User: I have a nanobody designed against a KTSC domain-containing protein from Paenibacillaceae. How does the starting design sit on it?

Target: MMNLTPVVSSNVAAVGYDESGQILFIRFKTSEKIYEHYGVPADVFNQLQTAESVGSFYARNIKGKYPNQPPQEGQ

Starting nanobody: EVQLVESGGGLVQPGRSLTLSCAASGSPLSLYLAGWYRQAPGKQRELVAAIQGSRTEYADSVKGRFTISRDNAKNSIYLQMNSLRPEDTALYYCARKTYLIGGEDYWGQGTQVTVSS

In silico complex, binder last:
Amino acid sequence: MMNLTPVVSSNVAAVGYDESGQILFIRFKTSEKIYEHYGVPADVFNQLQTAESVGSFYARNIKGKYPNQPPQEGQ
Amino acid sequence: EVQLVESGGGLVQPGRSLTLSCAASGSPLSLYLAGWYRQAPGKQRELVAAIQGSRTEYADSVKGRFTISRDNAKNSIYLQMNSLRPEDTALYYCARKTYLIGGEDYWGQGTQVTVSS
């Protein structure tokens, strides 16, 4: 299991960020599944961390905006 | 490089108060989860209080007695501990948690709090 860091949130259990890959990892308190979002700029990740509600920010600004699958790698 | 320095621990009687301080250098605490953790002999390290943005979280055992705060200008966090009990006796650590994969959390050296008659 990837070691994600707990967050102060009623809904989100933990997050992780791969800065070089621009990948957000997020796990919710209701599930053991780790969701991945690709192409998440560091600035957007920093905004998530300081948002008034991490869950609301995620739903409005990340979910459905950044793909859940890796982009095709350059050849 | 990131460094965290705790202070304010000591020996106090039950029911009394202490304030712990943690000063950070090398990275702003305001962008991360920062908090106080404690470890009593023979026990696992446990979260006491955390602050992330404007949000705070407390262990159930300290709710209503302890308050975490942050002063961004001094790049510091504090733990106000009221109504201290013997079970609060522990080594208290300040930490700044990384969210970066492959990165390191940063911990202070710890400050001892002993609550005894």

Expert: It sits mainly through CDR3 and CDR2. Numbering runs sequentially along each chain, not by an antibody scheme. In CDR3, Tyr99 lies against the target's Thr5, Val7, Val15, Phe45 and Gln49, while Ile101 meets the target's Met2, Gly16, Tyr17, Asp18 and Phe25. Both form backbone-to-backbone hydrogen bonds with target Tyr17. In CDR2, Gln52, Arg55 and Glu57 gather around target Val8. Every structure and binding outcome here comes from computation, not experiment.

User: Is A50V expected to increase the binder's affinity?

Expert: No, a large decrease is expected, so the starting design remains the current lead. Ala50 in CDR2 only grazes target Val8, and with valine the binder cannot be placed reliably. There may be no room for a branched side chain here.

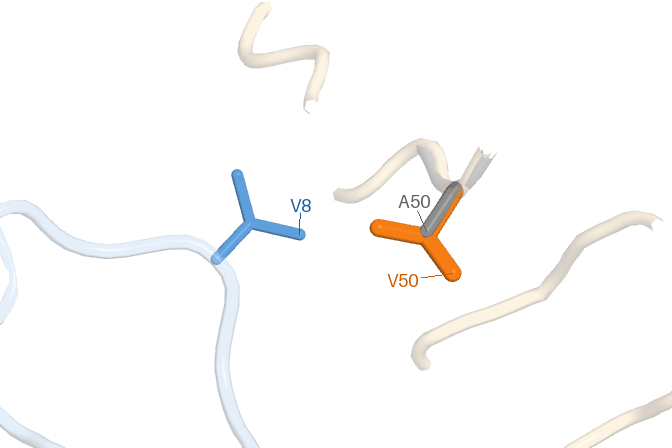
A50V laid onto the earlier pose by target Val8, with the old side chain gray, the new one orange and the target blue. These views use one predicted model apiece and draw its polar contacts as dashes; a bond that most other predictions lack is treated as absent in the text.

User: Up, down or flat: predicted binding after L100Y?

Expert: Up, and this becomes the current lead. Leu100 in CDR3 rests on target Tyr17. Tyrosine keeps that contact, reaches the target's Glu19 and Phe45, and hydrogen-bonds to its Asn46. The longer reach and polar tip plausibly help in this setting.

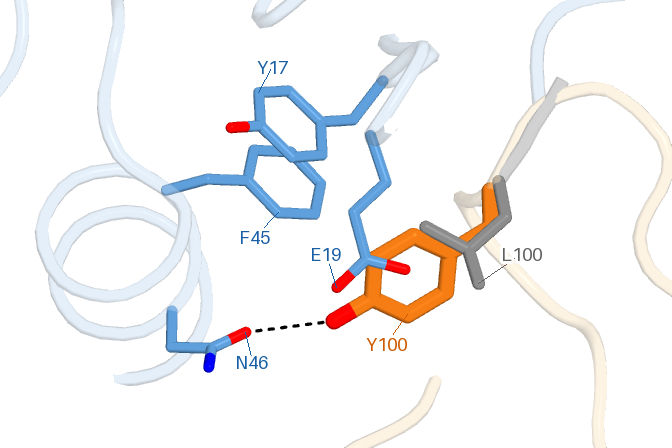
L100Y with target Tyr17, Glu19, Phe45 and Asn46.

User: What's the likely effect of T98G?

Expert: A large predicted loss in binding, so Thr98 stays. This CDR3 residue hydrogen-bonds through its backbone to target Thr5. Glycine could in principle do the same, yet the variant has no dependable pose. Its flexibility may unsettle the loop.

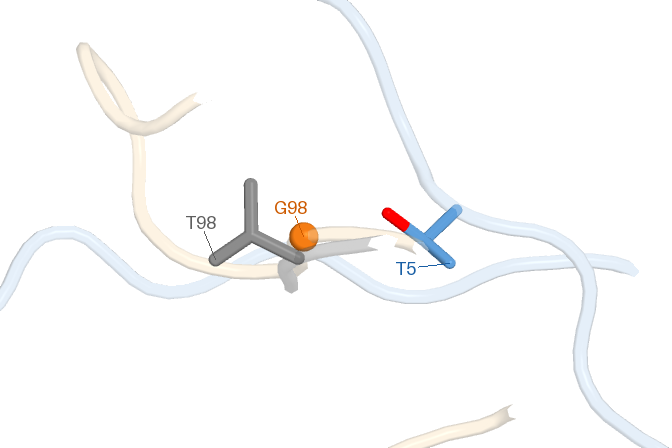
T98G beside target Thr5.

User: Is the K97S/Y100K variant predicted to bind more tightly or more loosely than the current lead?

Expert: Far more loosely in the prediction, and neither replacement is kept. In CDR3, Lys97 only brushes target Thr5, whereas Tyr100 has the broad contacts just described. The variant has no trustworthy placement, and this round cannot separate the two effects.

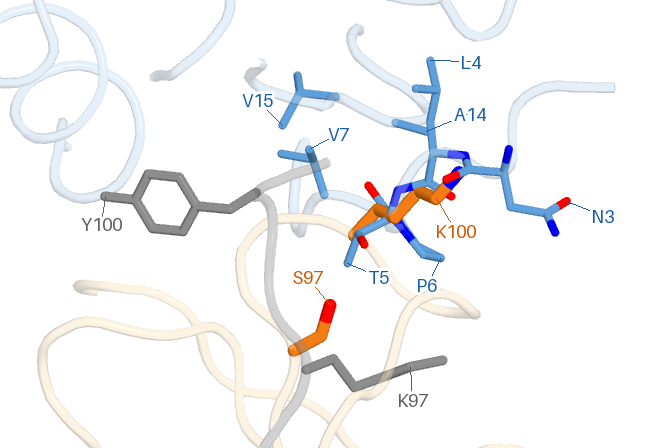
K97S/Y100K laid onto the earlier pose, with target Asn3 through Val7, Ala14 and Val15.

User: I'm thinking about R55L/Y99L. Worth it?

Expert: Probably, yes. A gain in binding is predicted, and both replacements enter the current lead. In CDR2, Arg55 hydrogen-bonds to the backbone of target Val8, Gln49 and Ala51. Leu55 gives up those bonds and lies against target Val8 and Ser53.

In CDR3, Leu99 loses tyrosine's hydrogen bond to the backbone of target Pro6 but occupies the same largely hydrophobic patch. Its backbone stays paired with target Tyr17 and gains a bond to target Gln49. Elsewhere, binder Tyr32 meets target Gln49 and binder Ser54 pairs backbones with target Glu52, while binder Ile101 loses touch with target Asp18. The smaller side chains may let the loops settle differently, but neither can take the credit alone.

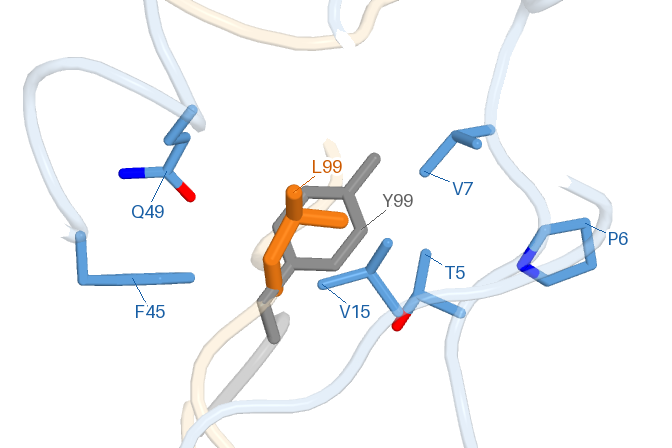
Y99L with target Thr5, Pro6, Val7, Val15, Phe45 and Gln49.

User: Is E57V/L99N expected to raise affinity?

Expert: No, a steep decrease is expected, and the current lead stands. Binder Glu57 leans on target Val8, and binder Leu99 sits among target Val7, Val15 and Phe45. No reliable pose emerges once both change. Polar asparagine probably suits that greasy patch poorly, though losing the glutamate could matter too.

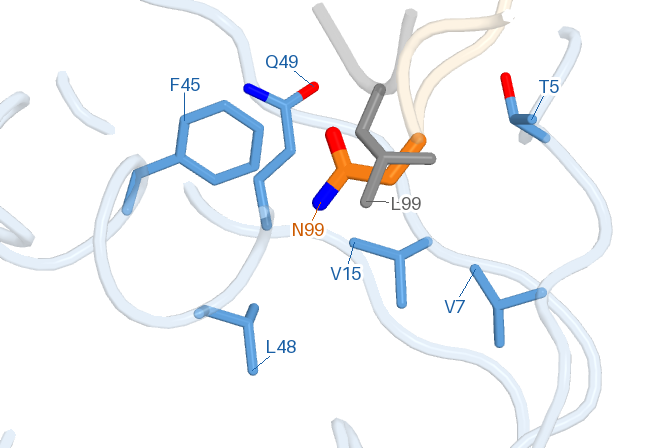
L99N laid onto the earlier pose, with target Thr5, Val7, Val15, Phe45, Leu48 and Gln49.

User: Y100L: is modelled binding up, down or flat?

Expert: Up, so the current lead returns to leucine here. Like tyrosine, it touches target Tyr17, Glu19 and Phase45, but it lacks the hydrogen bond to target Asn46, so the contacts don't explain the gain. The preference has reversed since R55L/Y99L came in, which suggests that the best side chain here depends on the rest of the interface.

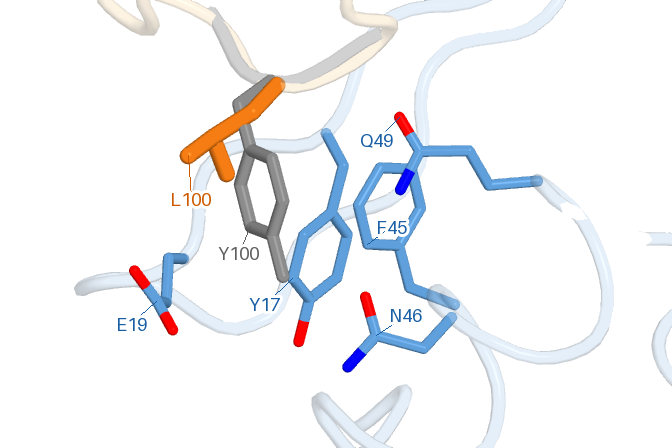
Y100L with target Tyr17, Glu19, Phe45, Asn46 and Gln49.

User: What is G53V likely to do?

Expert: A loss in binding is predicted, so Gly53 stays. This CDR2 glycine scarcely reaches target Ala51 and Glu52. Valine adds contact with target Thr50 and Glu52, but neighboring binder Ser54 loses its hydrogen bonds to the Glu52 backbone. The added bulk seems to cost more than it brings.

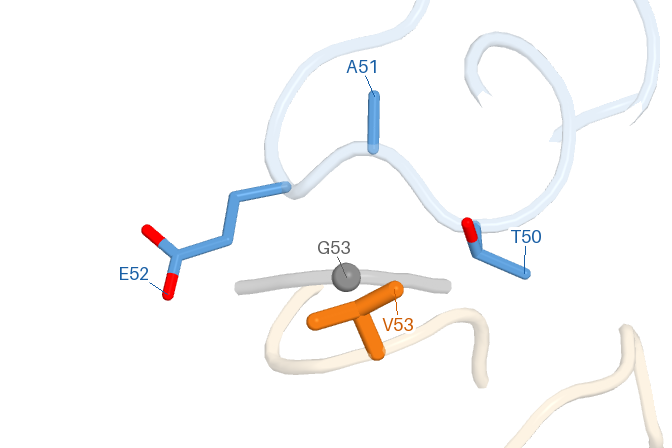
G53V with target Thr50, Ala51 and Glu52.

User: Should I expect L100K to bind more tightly or more loosely than the current lead?

Expert: Neither. It is predicted to bind about as well, and Leu100 is retained. Lysine still touches target Glu19 and Phe45 and forms a salt bridge with Glu19, but leaves target Tyr17. The charge pairing may simply offset the lost packing.

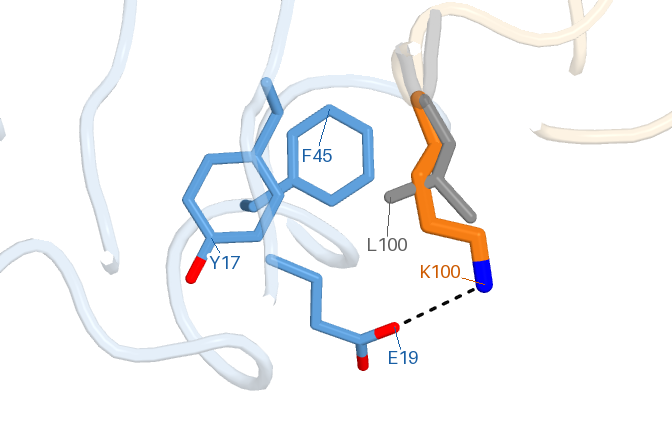
L100K with target Tyr17, Glu19 and Phe45.

User: Is I101P worth a try?

Expert: Probably not. Binding is predicted to fall sharply, so the replacement is dropped. Binder Ile101 covers the target surface around Met2 and Phe25 and pairs backbones with target Tyr17. Proline has no backbone NH to donate and restricts the chain's shape, either of which could explain why no convincing pose is found.

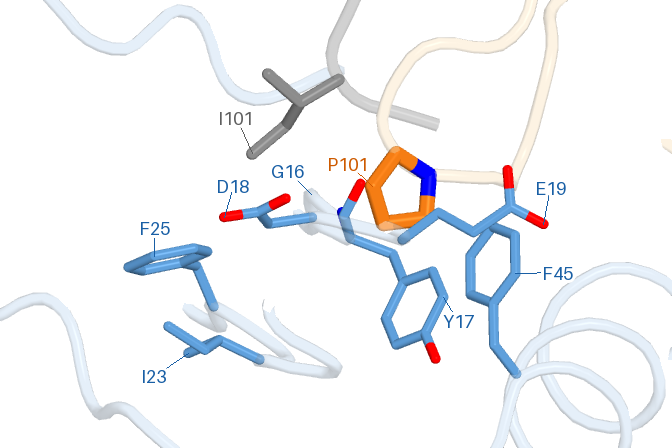
I101P laid onto the earlier pose, with target Gly16 through Glu19, Ile23, Phe25 and Phe45.

User: Is an increase in affinity expected from L99F?

Expert: No, a large decrease is expected, and Leu99 stays. Leucine fits against target Val7, Val15 and Phe45, whereas the phenylalanine variant cannot be placed with confidence. Size alone is an incomplete explanation, since tyrosine sits here in the starting design. Perhaps a ring needs tyrosine's hydrogen bond to target Pro6, or the earlier surroundings, to be accommodated.

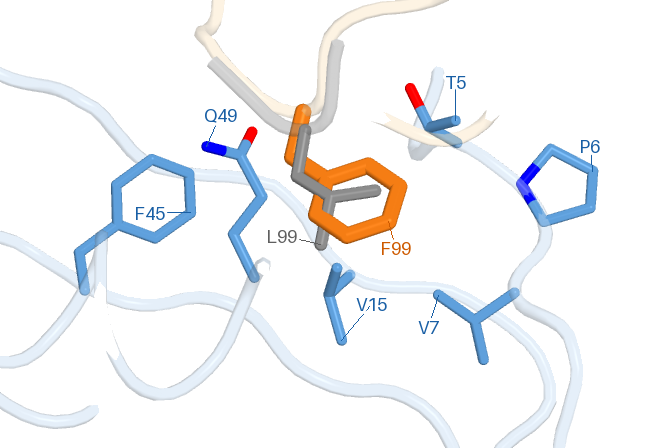
L99F with target Thr5, Pro6, Val7, Val15, Phe45 and Gln49.

User: Up, down or flat after L55T/L100N?

Expert: Predicted binding is far down, and neither is carried forward. Binder Thr55 keeps leucine's contact with target Val8 and adds a hydrogen bond to the backbone of target Glu52. Binder Asn100 holds on to target Phe45 but loses Tyr17 and Glu19. Reduced hydrophobic packing is a plausible cause, though this round isolates neither replacement.

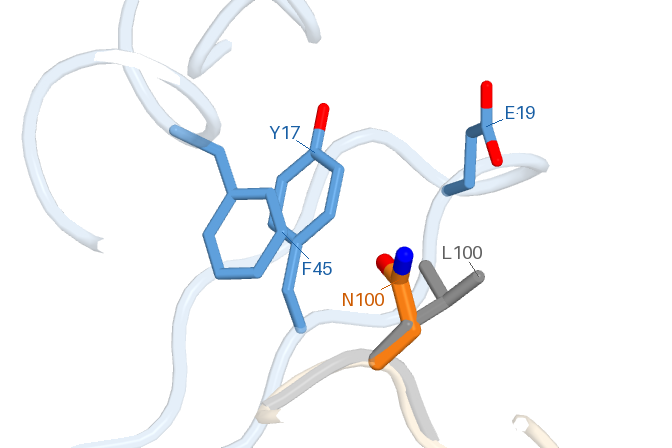
L100N with target Tyr17, Glu19 and Phe45.

User: What effect is T98Y likely to have?

Expert: A large loss in computed binding, so threonine remains. Both residues make the backbone hydrogen bond to target Thr5, leaving the loss unexplained by contacts. Since glycine also fares badly, a small, branched side chain may be what supports this part of CDR3.

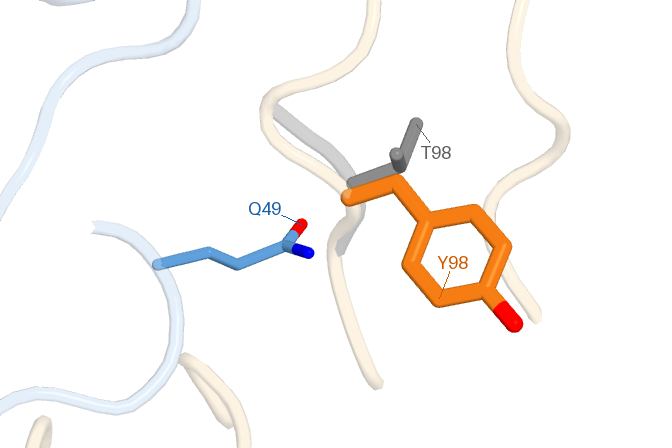
T98Y beside target Gln49.

User: Does the prediction have E57Y binding more tightly or more loosely than the current lead?

Expert: It is predicted to bind much more loosely, and Glu57 stays. Either side chain rests on target Val8, so that contact doesn't account for the difference. This CDR2 position may favor a negative charge or a slimmer side chain.

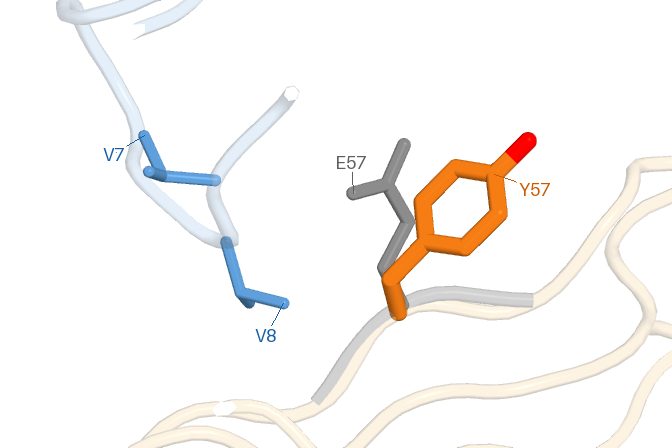
E57Y with target Val7 and Val8.

User: I'm considering G53E/L99F. Worth it?

Expert: Probably not. A large fall in binding is predicted, leaving the current lead unchanged. Binder Gly53 skims target Ala51 and Glu52, and binder Leu99 fills the hydrophobic patch. With both replaced, the pose is uncertain. L99F does badly enough alone to account for this, so the round says little about glutamate at position 53.

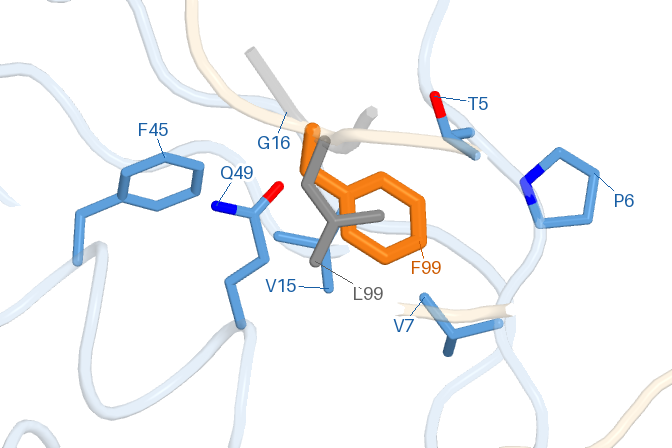
L99F laid onto the earlier pose, with target Thr5, Pro6, Val7, Val15, Gly16, Phe45 and Gln49.

User: Is L33V expected to increase affinity?

Expert: Yes, an increase is expected, and it joins the current lead. Leu33 in CDR1 makes only glancing contact with target Thr5, Pro6 and Val8, and valine just brushes Pro6. No new contact explains the gain, though a shorter side chain might leave the neighboring loops more room to settle.

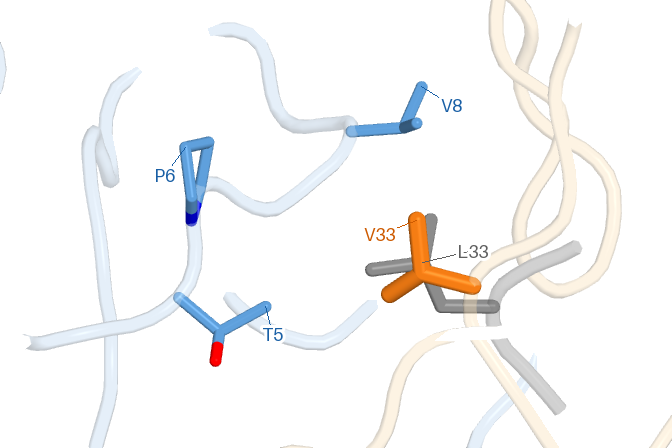
L33V with target Thr5, Pro6 and Val8.

User: Which design comes out best overall?

Expert: The one carrying L33V/R55L/Y99L. It is predicted to bind far better than the start, with a confidently modelled interface.

Final nanobody: EVQLVESGGGLVQPGRSLTLSCAASGSPLSLYVAGWYRQAPGKQRELVAAIQGSLTEYADSVKGRFTISRDNAKNSIYLQMNSLRPEDTALYYCARKTLLIGGEDYWGQGTQVTVSS

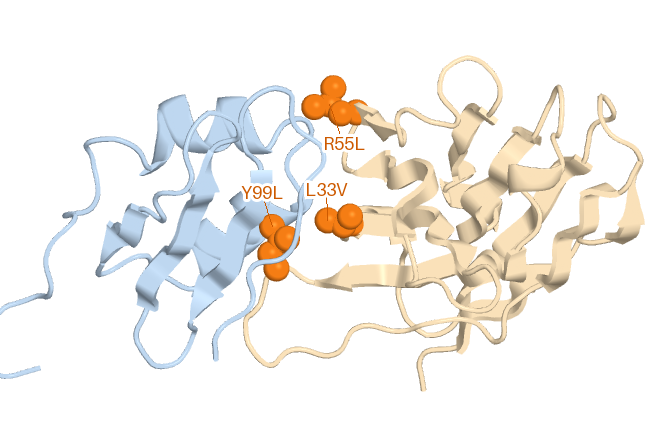
The whole final complex, with the target pale blue, the binder pale orange and the side chains of L33V/R55L/Y99L as orange spheres.

User: So what does this target want from a binder?

Expert: The predictions favor a CDR3 that pairs its backbone with target Tyr17 and presents aliphatic side chains: Leu99 toward the target's Val7, Val15 and Phe45, and Ile101 toward its Met2 and Phe25. They favor threonine at binder position 98, which in the final model hydrogen-bonds to target Thr5 and Gln49. Binder position 100 depends on context, with leucine and lysine about equal once Leu55 and Leu99 are present.

In CDR2, the favored arrangement puts Gln52, Leu55 and Glu57 around target Val8. Glu57 also forms a salt bridge with target Lys29 in the final model, a possible reason to keep it acidic. Binder Gly53 appears to let Ser54 bond with target Glu52, and in CDR1 valine is preferred to leucine at 33.

The predictions argue against valine at binder positions 50 and 53, tyrosine at 57, glycine or tyrosine at 98, phenylalanine at 99 and proline at 101. Asparagine at 99 or 100 is also suspect, though each appears only alongside another replacement.